Variants of an antibody Fv against a DUF2624 domain-containing protein

A helical glutamate, paired with a basic side chain from each antibody chain in the starting design, marked the binding site on a DUF2624 domain-containing protein from Bacillaceae. All structures were modeled, so every effect on binding should be read as a prediction, not a measurement.

Target sequence: MNIIMQQLINQKINSITESEFIQLAHKHGYQVTPAQTKAIFKIIKAQRIDIGNRSQIDQILERLRTETDPYIAGVVDELFEQFQHYLD

Starting Fv: VH: QVQLVQSGAEVKKPGASVKVSCKASGYTITTHKIHWVRQAPGQGLEWMGYIIAADGDASYHQNFKDRVTMTRDTSISTAYMELSRLRSDDTAVYYCARGGPSGLSAFFLAIWGQGTTVTVSS VL: DIVMSQSPSSLSASVGDRVTITCKSSQSIYKISTGYYDLAWYQQKPGKSPKLLIYWASYRASGVPDRFSGSGSGTDFTLTISSLQPEDFATYYCQQTYRGRTFGQGTKLEIK

Co-folded model of the target and the binder:
Amino acid sequence: MNIIMQQLINQKINSITESEFIQLAHKHGYQVTPAQTKAIFKIIKAQRIDIGNRSQIDQILERLRTETDPYIAGVVDELFEQFQHYLD
Amino acid sequence: QVQLVQSGAEVKKPGASVKVSCKASGYTITTHKIHWVRQAPGQGLEWMGYIIAADGDASYHQNFKDRVTMTRDTSISTAYMELSRLRSDDTAVYYCARGGPSGLSAFFLAIWGQGTTVTVSS
Amino acid sequence: DIVMSQSPSSLSASVGDRVTITCKSSQSIYKISTGYYDLAWYQQKPGKSPKLLIYWASYRASGVPDRFSGSGSGTDFTLTISSLQPEDFATYYCQQTYRGRTFGQGTKLEIK
């Protein structure tokens, strides 16, 4: 795994806009509303995300499940998994 | 009604390639991933990968990544799976599949094509 | 890969019987993000494509008769058919989607 690749992926994740997120989720077959996206972003923007930090990712996902709902948490989890695949 | 309709049966010789089509109707193909799953005679199901129909990006299972190519043509609502350098043990029924319509079932394969039998024999 | 082990490999039963099929994962498939187990059950009749029966271990898919039910926790999951009908003779597969996507080897349910 390349530490430079992880930094590029982290830059992409941490710079994603709400519009880009909605389009990304839509491509994977998931519908998210602007209101749901705003709630997601309140949680994911509370810290700088490191896709390689599993403890951090798990905490974000648990907050999503409890502060929004299991569907929304599941959507974000699948999108994180896609980015994680680029590191292997 | 959402449907995935696949191309007909194929008979191929070892070393050839096969390209199976999967035509989507009843929804906009760019809104979902299309998965491919195969089943050898008398065997279980084996997941091969998926394509994101919207942008053509694909994710392949390690066992297939050197020989499989997944593509799509959104203008005719069709996804394709091509398997090259065929061997006799590639003889199988090949299915395309999609996640459920919405909500909780979206994470699981709820909609399947009818299957395409590919026979590889010399 | 997460290994999904089904038992029995085959089963003979009569119409009206209650049957259970088990599936064991090699590790936990509990997904923190959803709070559910990433387990599905599929039915496949000869010459037909698989049909989704159960997802998230216990949720019945649309159009699936209520005689089909799923349960389980940890690594141990069951599919139950409460009163077997003639159209239920098929092969049944479990599938995990927690890490990658792997199917169990199948359980063939035959008429006695």
């Amino acid at each position: 795994m390349n530490i430079i690749m992880q930094q590029l992926i982290n830059q992409k994740i941490n710079s994603i806009t709400e519009s880009e997120f909605i389009q990304l989720a839509h491509k994977h077959g998931y519908q998210v509303t602007p209101a749901q996206t705003k709630a997601i972003f309140k949680i994911i923007k509370a810290q700088r995300i490191d896709i390689g930090n599993r403890s951090q990712i798990d905490q974000i996902l648990e907050r999503l499940r409890t502060e929004t709902d299991p569907y929304i948490a599941g959507v974000v989890d699948e999108l994180f998994e896609q980015f994680q695949h680029y590191l292997d | 009604q959402v449907q995935l309709v696949q191309s007909g049966a194929e008979v191929k010789k070892p070393g050839a390639s096969v390209k199976v089509s999967c035509k989507a109707s009843g929804y906009t193909i760019t809104t979902h991933k299309i998965h491919w799953v195969r089943q050898a005679p008398g065997q279980g199901l084996e997941w091969m990968g998926y394509i994101i129909a919207a942008d053509g990006d694909a994710s392949y299972h390690q066992n297939f990544k050197d020989r499989v190519t997944m593509t799509r043509d959104t203008s005719i609502s069709t996804a394709y799976m091509e398997l090259s350098r065929l061997r006799s043990d590639d003889t199988a029924v090949y299915y395309c599949a999609r996640g459920g319509p919405s909500g909780l079932s979206a994470f699981f394969l709820a909609i399947w094509g009818q299957g395409t039998t590919v026979t590889v024999s010399s | 890969d997460i290994v999904m082990s089904q038992s029995p490999s085959s089963l003979s039963a009569s119409v009206g019987d209650r049957v259970t099929i088990t599936c064991k994962s090699s590790q936990s498939i509990y997904k923190i993000s959803t709070g559910y187990y990433d387990l599905a059950w599929y039915q496949q009749k000869p010459g037909k494509s698989p049909k989704l029966l159960i997802y998230w271990a216990s949720y019945r898919a649309s159009g699936v008769p209520d005689r089909f039910s799923g349960s389980g926790s940890g690594t141990d999951f069951t599919l139950t058919i409460s009163s077997l009908q003639p159209e239920d003779f098929a092969t049944y597969y479990c599938q995990q989607t927690y890490r990658g996507r792997t199917f169990g080897q199948g359980t063939k349910l035959e008429i006695k």

Binder residues carry H: or L: for the heavy or light chain and are numbered sequentially along each chain. Target residues have no prefix. Initially, H:K33 and L:R101 formed salt bridges with that glutamate, E78. CDR-H1 and CDR-H2 met K27 through G29, CDR-H3 reached Y30 and Y71, and CDR-L1 lay against helical residues from L61 to E81. Each round edited the running best, at first the starting Fv, and was compared with it.

In round 1, L:R101M in CDR-L3 was predicted to bind worse and was discarded. Methionine lacks the charge that had paired arginine with E78, and it could not be placed reliably. Losing the salt bridge was the likely cost.

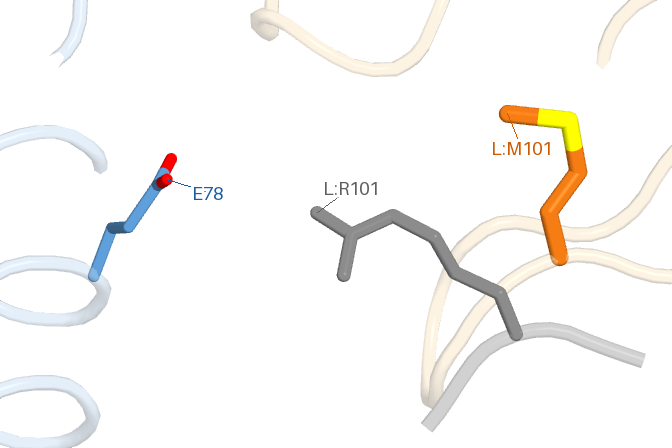
L:R101M is shown with E78, with the old side chain in gray, the new one in orange and the target residue in blue. Throughout, dashed lines are the polar contacts of just the one model drawn; some don't hold up in repeat predictions, and the text doesn't count them.

Round 2 introduced L:T97R in CDR-L3, and predicted affinity increased. Threonine had made no consistent target contact, whereas the longer, positively charged arginine formed a salt bridge with E78. The edit was carried forward.

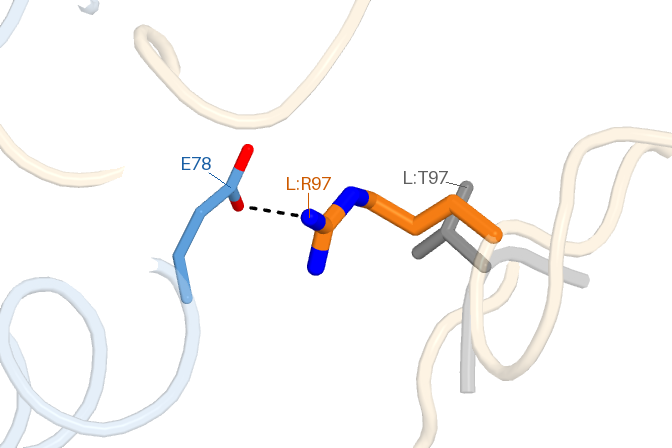
L:T97R is shown with target E78.

In round 3, H:T31S in CDR-H1 left predicted affinity about the same and was not kept. Both residues made a backbone-to-backbone hydrogen bond with G29, which does not involve threonine's methyl group.

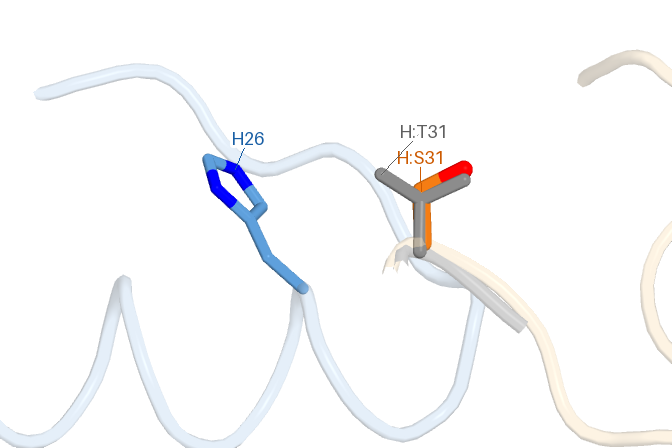
H:T31S is shown with target H26.

H:D55W in CDR-H2 was computed to be unfavorable in round 4. Aspartate's salt bridge with K27 gave way to tryptophan packing against L24 and K27. Charge pairing apparently suited this lysine better than added bulk, and aspartate stayed.

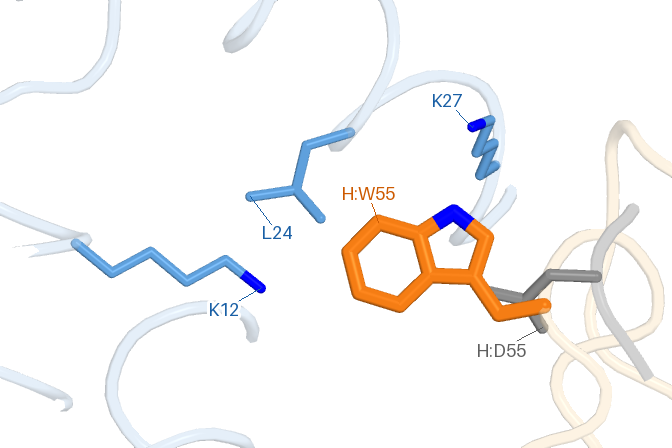
H:D55W is shown with target K12, L24 and K27.

In round 5, L:R97Y came out far behind in the prediction and was dropped. The salt bridge with E78 disappeared, and the neutral tyrosine had no well-defined position. Together with round 2, this suggested a preference for positive charge here.

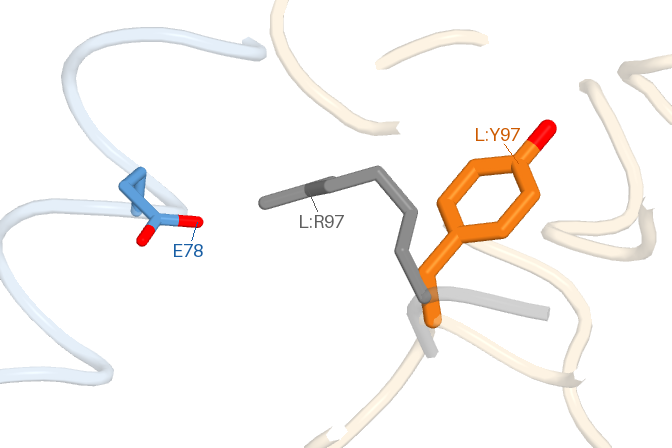
L:R97Y is shown with target E78.

Round 6 tested H:F107R in CDR-H3, and predicted affinity decreased sharply. Phenylalanine had nestled against Y30, Y71, G74 and V75. Of these, arginine kept only Y30, although it formed salt bridges with D77 and E78 while L:R97 gained one with E81. The new charge pairs seemingly could not replace the nonpolar packing, and phenylalanine remained.

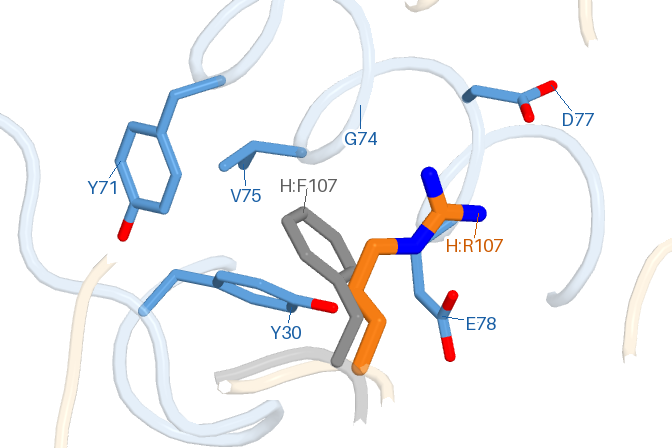
H:F107R is shown with target Y30, Y71, G74, V75, D77 and E78.

In round 7, H:S59N in CDR-H2 was computed to be roughly neutral and was not adopted. Serine had only grazed H85. The larger asparagine rested against it, without evident benefit.

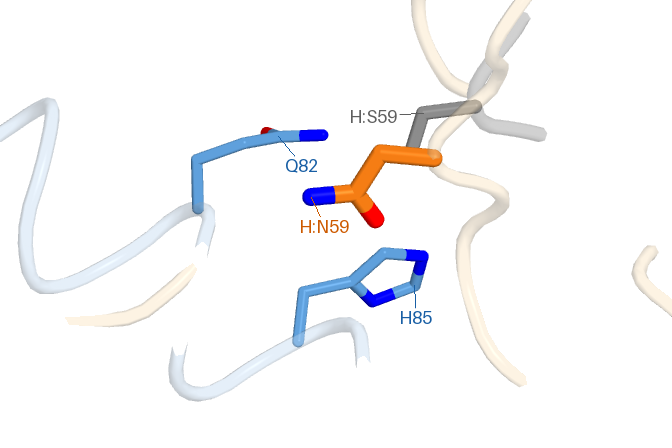
H:S59N is shown with target Q82 and H85.

H:T31N in CDR-H1 came out ahead in the prediction in round 8 and joined the running best. The backbone hydrogen bond with G29 persisted, as it had with serine, while H:D57 lost its hydrogen bond to Y86. These contacts did not explain the gain.

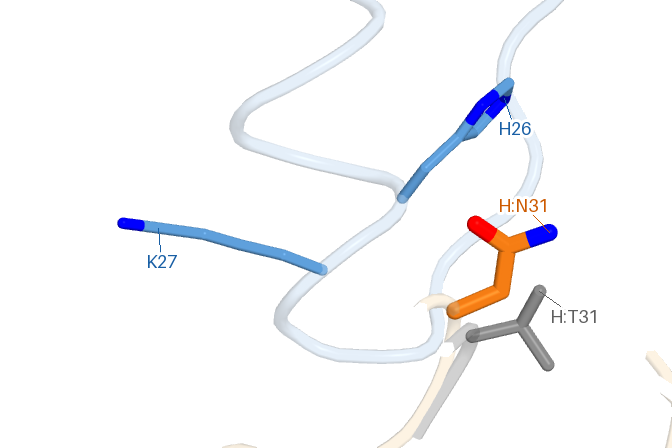
H:T31N is shown with target H26 and K27.

In round 9, the neighboring edit H:H32Q was predicted to bind worse and was set aside. Histidine had lain against G29, whereas glutamine merely brushed K27. A flat ring may cover the exposed backbone at a glycine better than a flexible amide does.

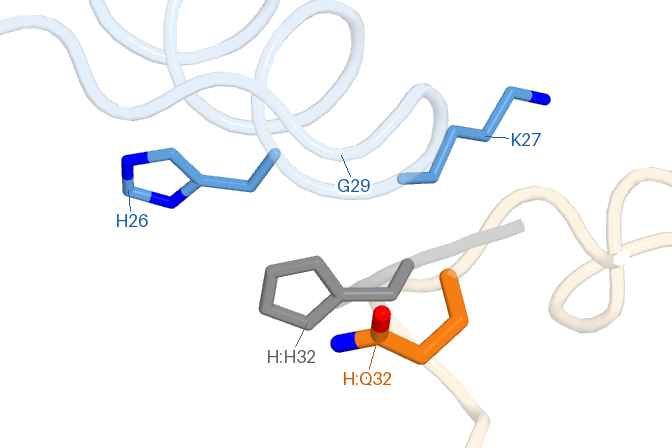
H:H32Q is shown with target H26, K27 and G29.

Round 10 made H:Y50F in CDR-H2, with little change in predicted affinity. Removing the hydroxyl eliminated a hydrogen bond to Q82 and left no persistent contact there. H:D57 regained its bond to Y86, possibly compensating. Tyrosine was retained.

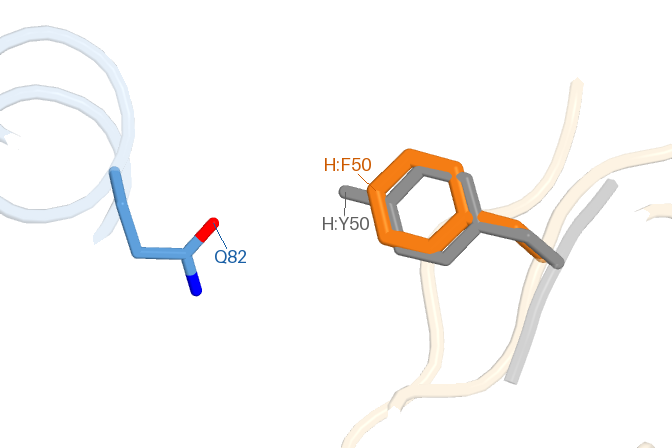
H:Y50F is shown with target Q82.

Round 11 combined H:I29F in CDR-H1, L:D38S in CDR-L1 and L:R99S in CDR-L3, and the variant was predicted to bind far better. L:R99 had sat near the positively charged R54, so serine, which made no lasting contact, may have relieved repulsion. Neither of the other positions steadily touched the target before or after, though they might have influenced loop shape. Elsewhere, L:I32 gained packing against D58 and E62, and L:S33 against A73. No single edit could be credited, and all three were carried forward.

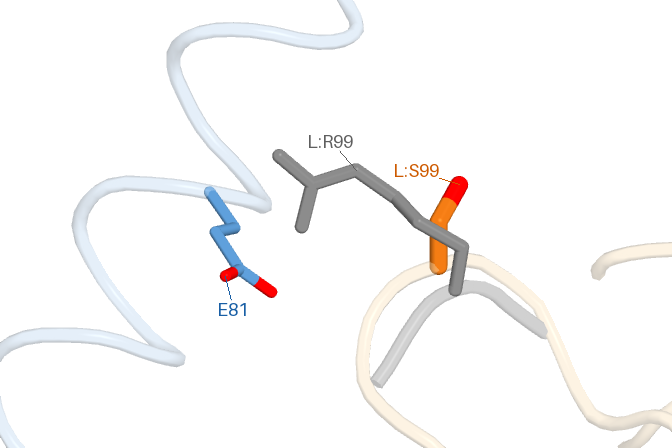
L:R99S is shown with target E81.

In round 12, H:F107Y in CDR-H3 with L:S33Q and L:T34L in CDR-L1 was computed to be strongly unfavorable. Tyrosine still packed against Y30, Y71 and G74, but traded packing with V75 for hydrogen bonds to the backbone of Y71 and V75. Glutamine kept the L61 contact and hydrogen-bonded to D58, but lost serine's packing with A73 and D77 and its hydrogen bonds with R65 and D77. Leucine met A73 and G74 instead of P70, and L:I32 lost its packing with D58 and E62. The larger side chains may have displaced CDR-L1, but the effects could not be separated. None of the edits was kept.

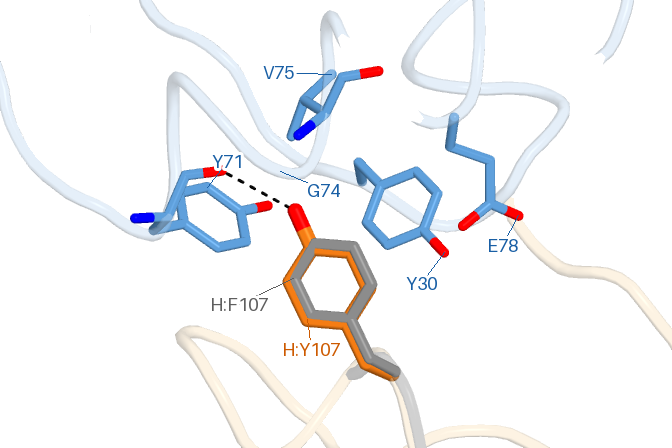
H:F107Y is shown with target Y30, Y71, G74, V75 and E78.

Round 13 joined two reversions, H:N31T and L:R97T, to H:I52L in CDR-H2, and predicted affinity decreased. The G29 backbone bond survived, but L:T97 no longer engaged E78. Leucine kept isoleucine's contact with K27 and added H28, against which H:K33 ceased to pack. The decline was consistent with undoing rounds 2 and 8, although leucine's own effect was unresolved. The running best stood.

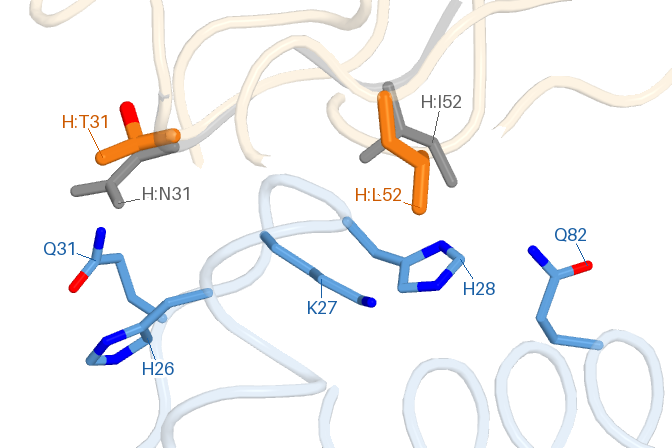
H:N31T and H:I52L are shown with target H26, K27, H28, Q31 and Q82.

In round 14, H:Y50H came out about level in the prediction and was not taken up. Tyrosine's hydrogen bond to Q82 became a glancing contact from the shorter histidine. Alongside round 10, this suggested that the bond contributed little.

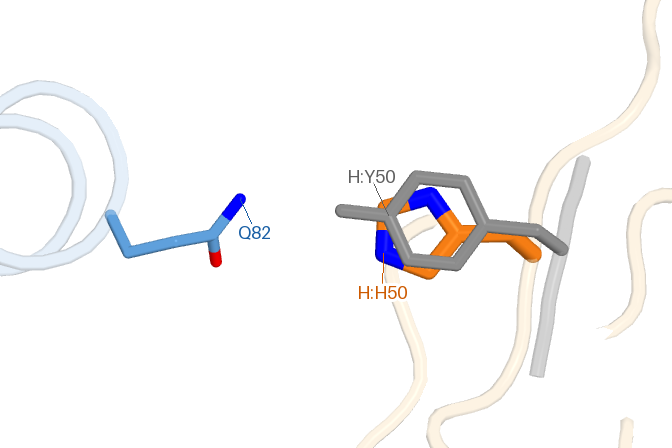
H:Y50H is shown with target Q82.

With H:F107I in round 15, the Fv was predicted to bind far worse, and the edit was rejected. Where phenylalanine had fitted against Y30, Y71, G74 and V75, isoleucine's placement was uncertain. Hydrophobicity alone appeared insufficient without the ring's reach and flat shape.

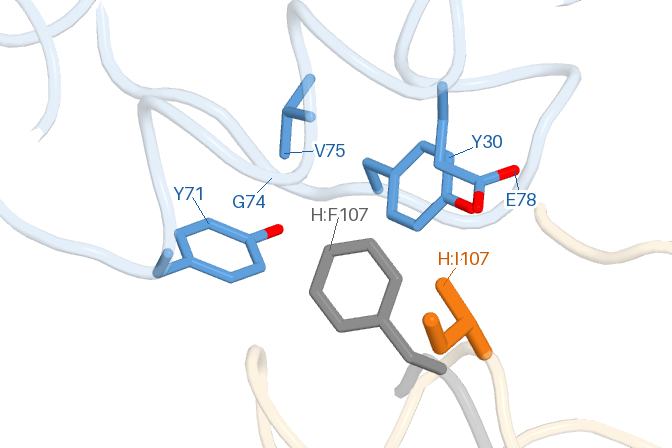
H:F107I is shown with target Y30, Y71, G74, V75 and E78.

The best design overall came from round 11 and carried H:I29F, H:T31N, L:D38S, L:T97R and L:R99S. It was predicted to bind far better than the start, and its interface was modeled with confidence.

Final Fv: VH: QVQLVQSGAEVKKPGASVKVSCKASGYTFTNHKIHWVRQAPGQGLEWMGYIIAADGDASYHQNFKDRVTMTRDTSISTAYMELSRLRSDDTAVYYCARGGPSGLSAFFLAIWGQGTTVTVSS VL: DIVMSQSPSSLSASVGDRVTITCKSSQSIYKISTGYYSLAWYQQKPGKSPKLLIYWASYRASGVPDRFSGSGSGTDFTLTISSLQPEDFATYYCQQRYSGRTFGQGTKLEIK

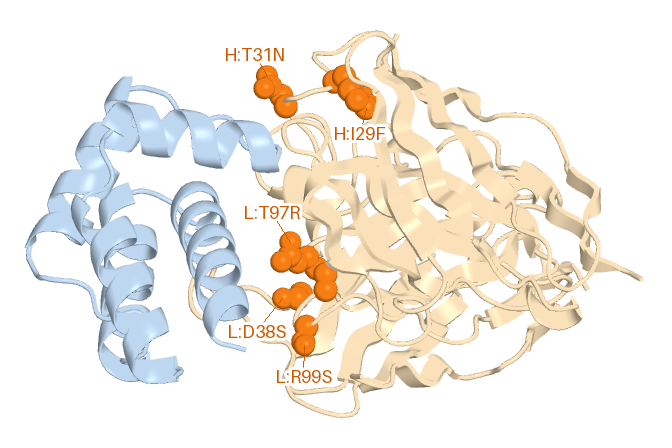
The final complex is shown with the target in pale blue, the binder in pale orange and the side chains that differ from the start as orange spheres.

Against this target, the predictions favored phenylalanine at H:107 on the patch formed by Y30, Y71, G74 and V75, with complementary charges nearby: arginine at L:97 and L:101 toward E78, and aspartate at H:55 toward K27. Beside G29, they favored asparagine at H:31 and histidine at H:32. The best design also retained salt bridges from H:K33 to E78 and from L:K31 to D77 and E81, though neither position was varied. Evidence from combined edits alone supported keeping the small L:S33 and L:T34, adopting H:F29 and L:S38, and avoiding positive charge at L:99 near R54. H:50 and H:59 tolerated the changes tried. The predictions disfavored replacing the paired charges with neutral side chains, or exchanging the H:F107 ring for a charged or branched one, even when new contacts appeared.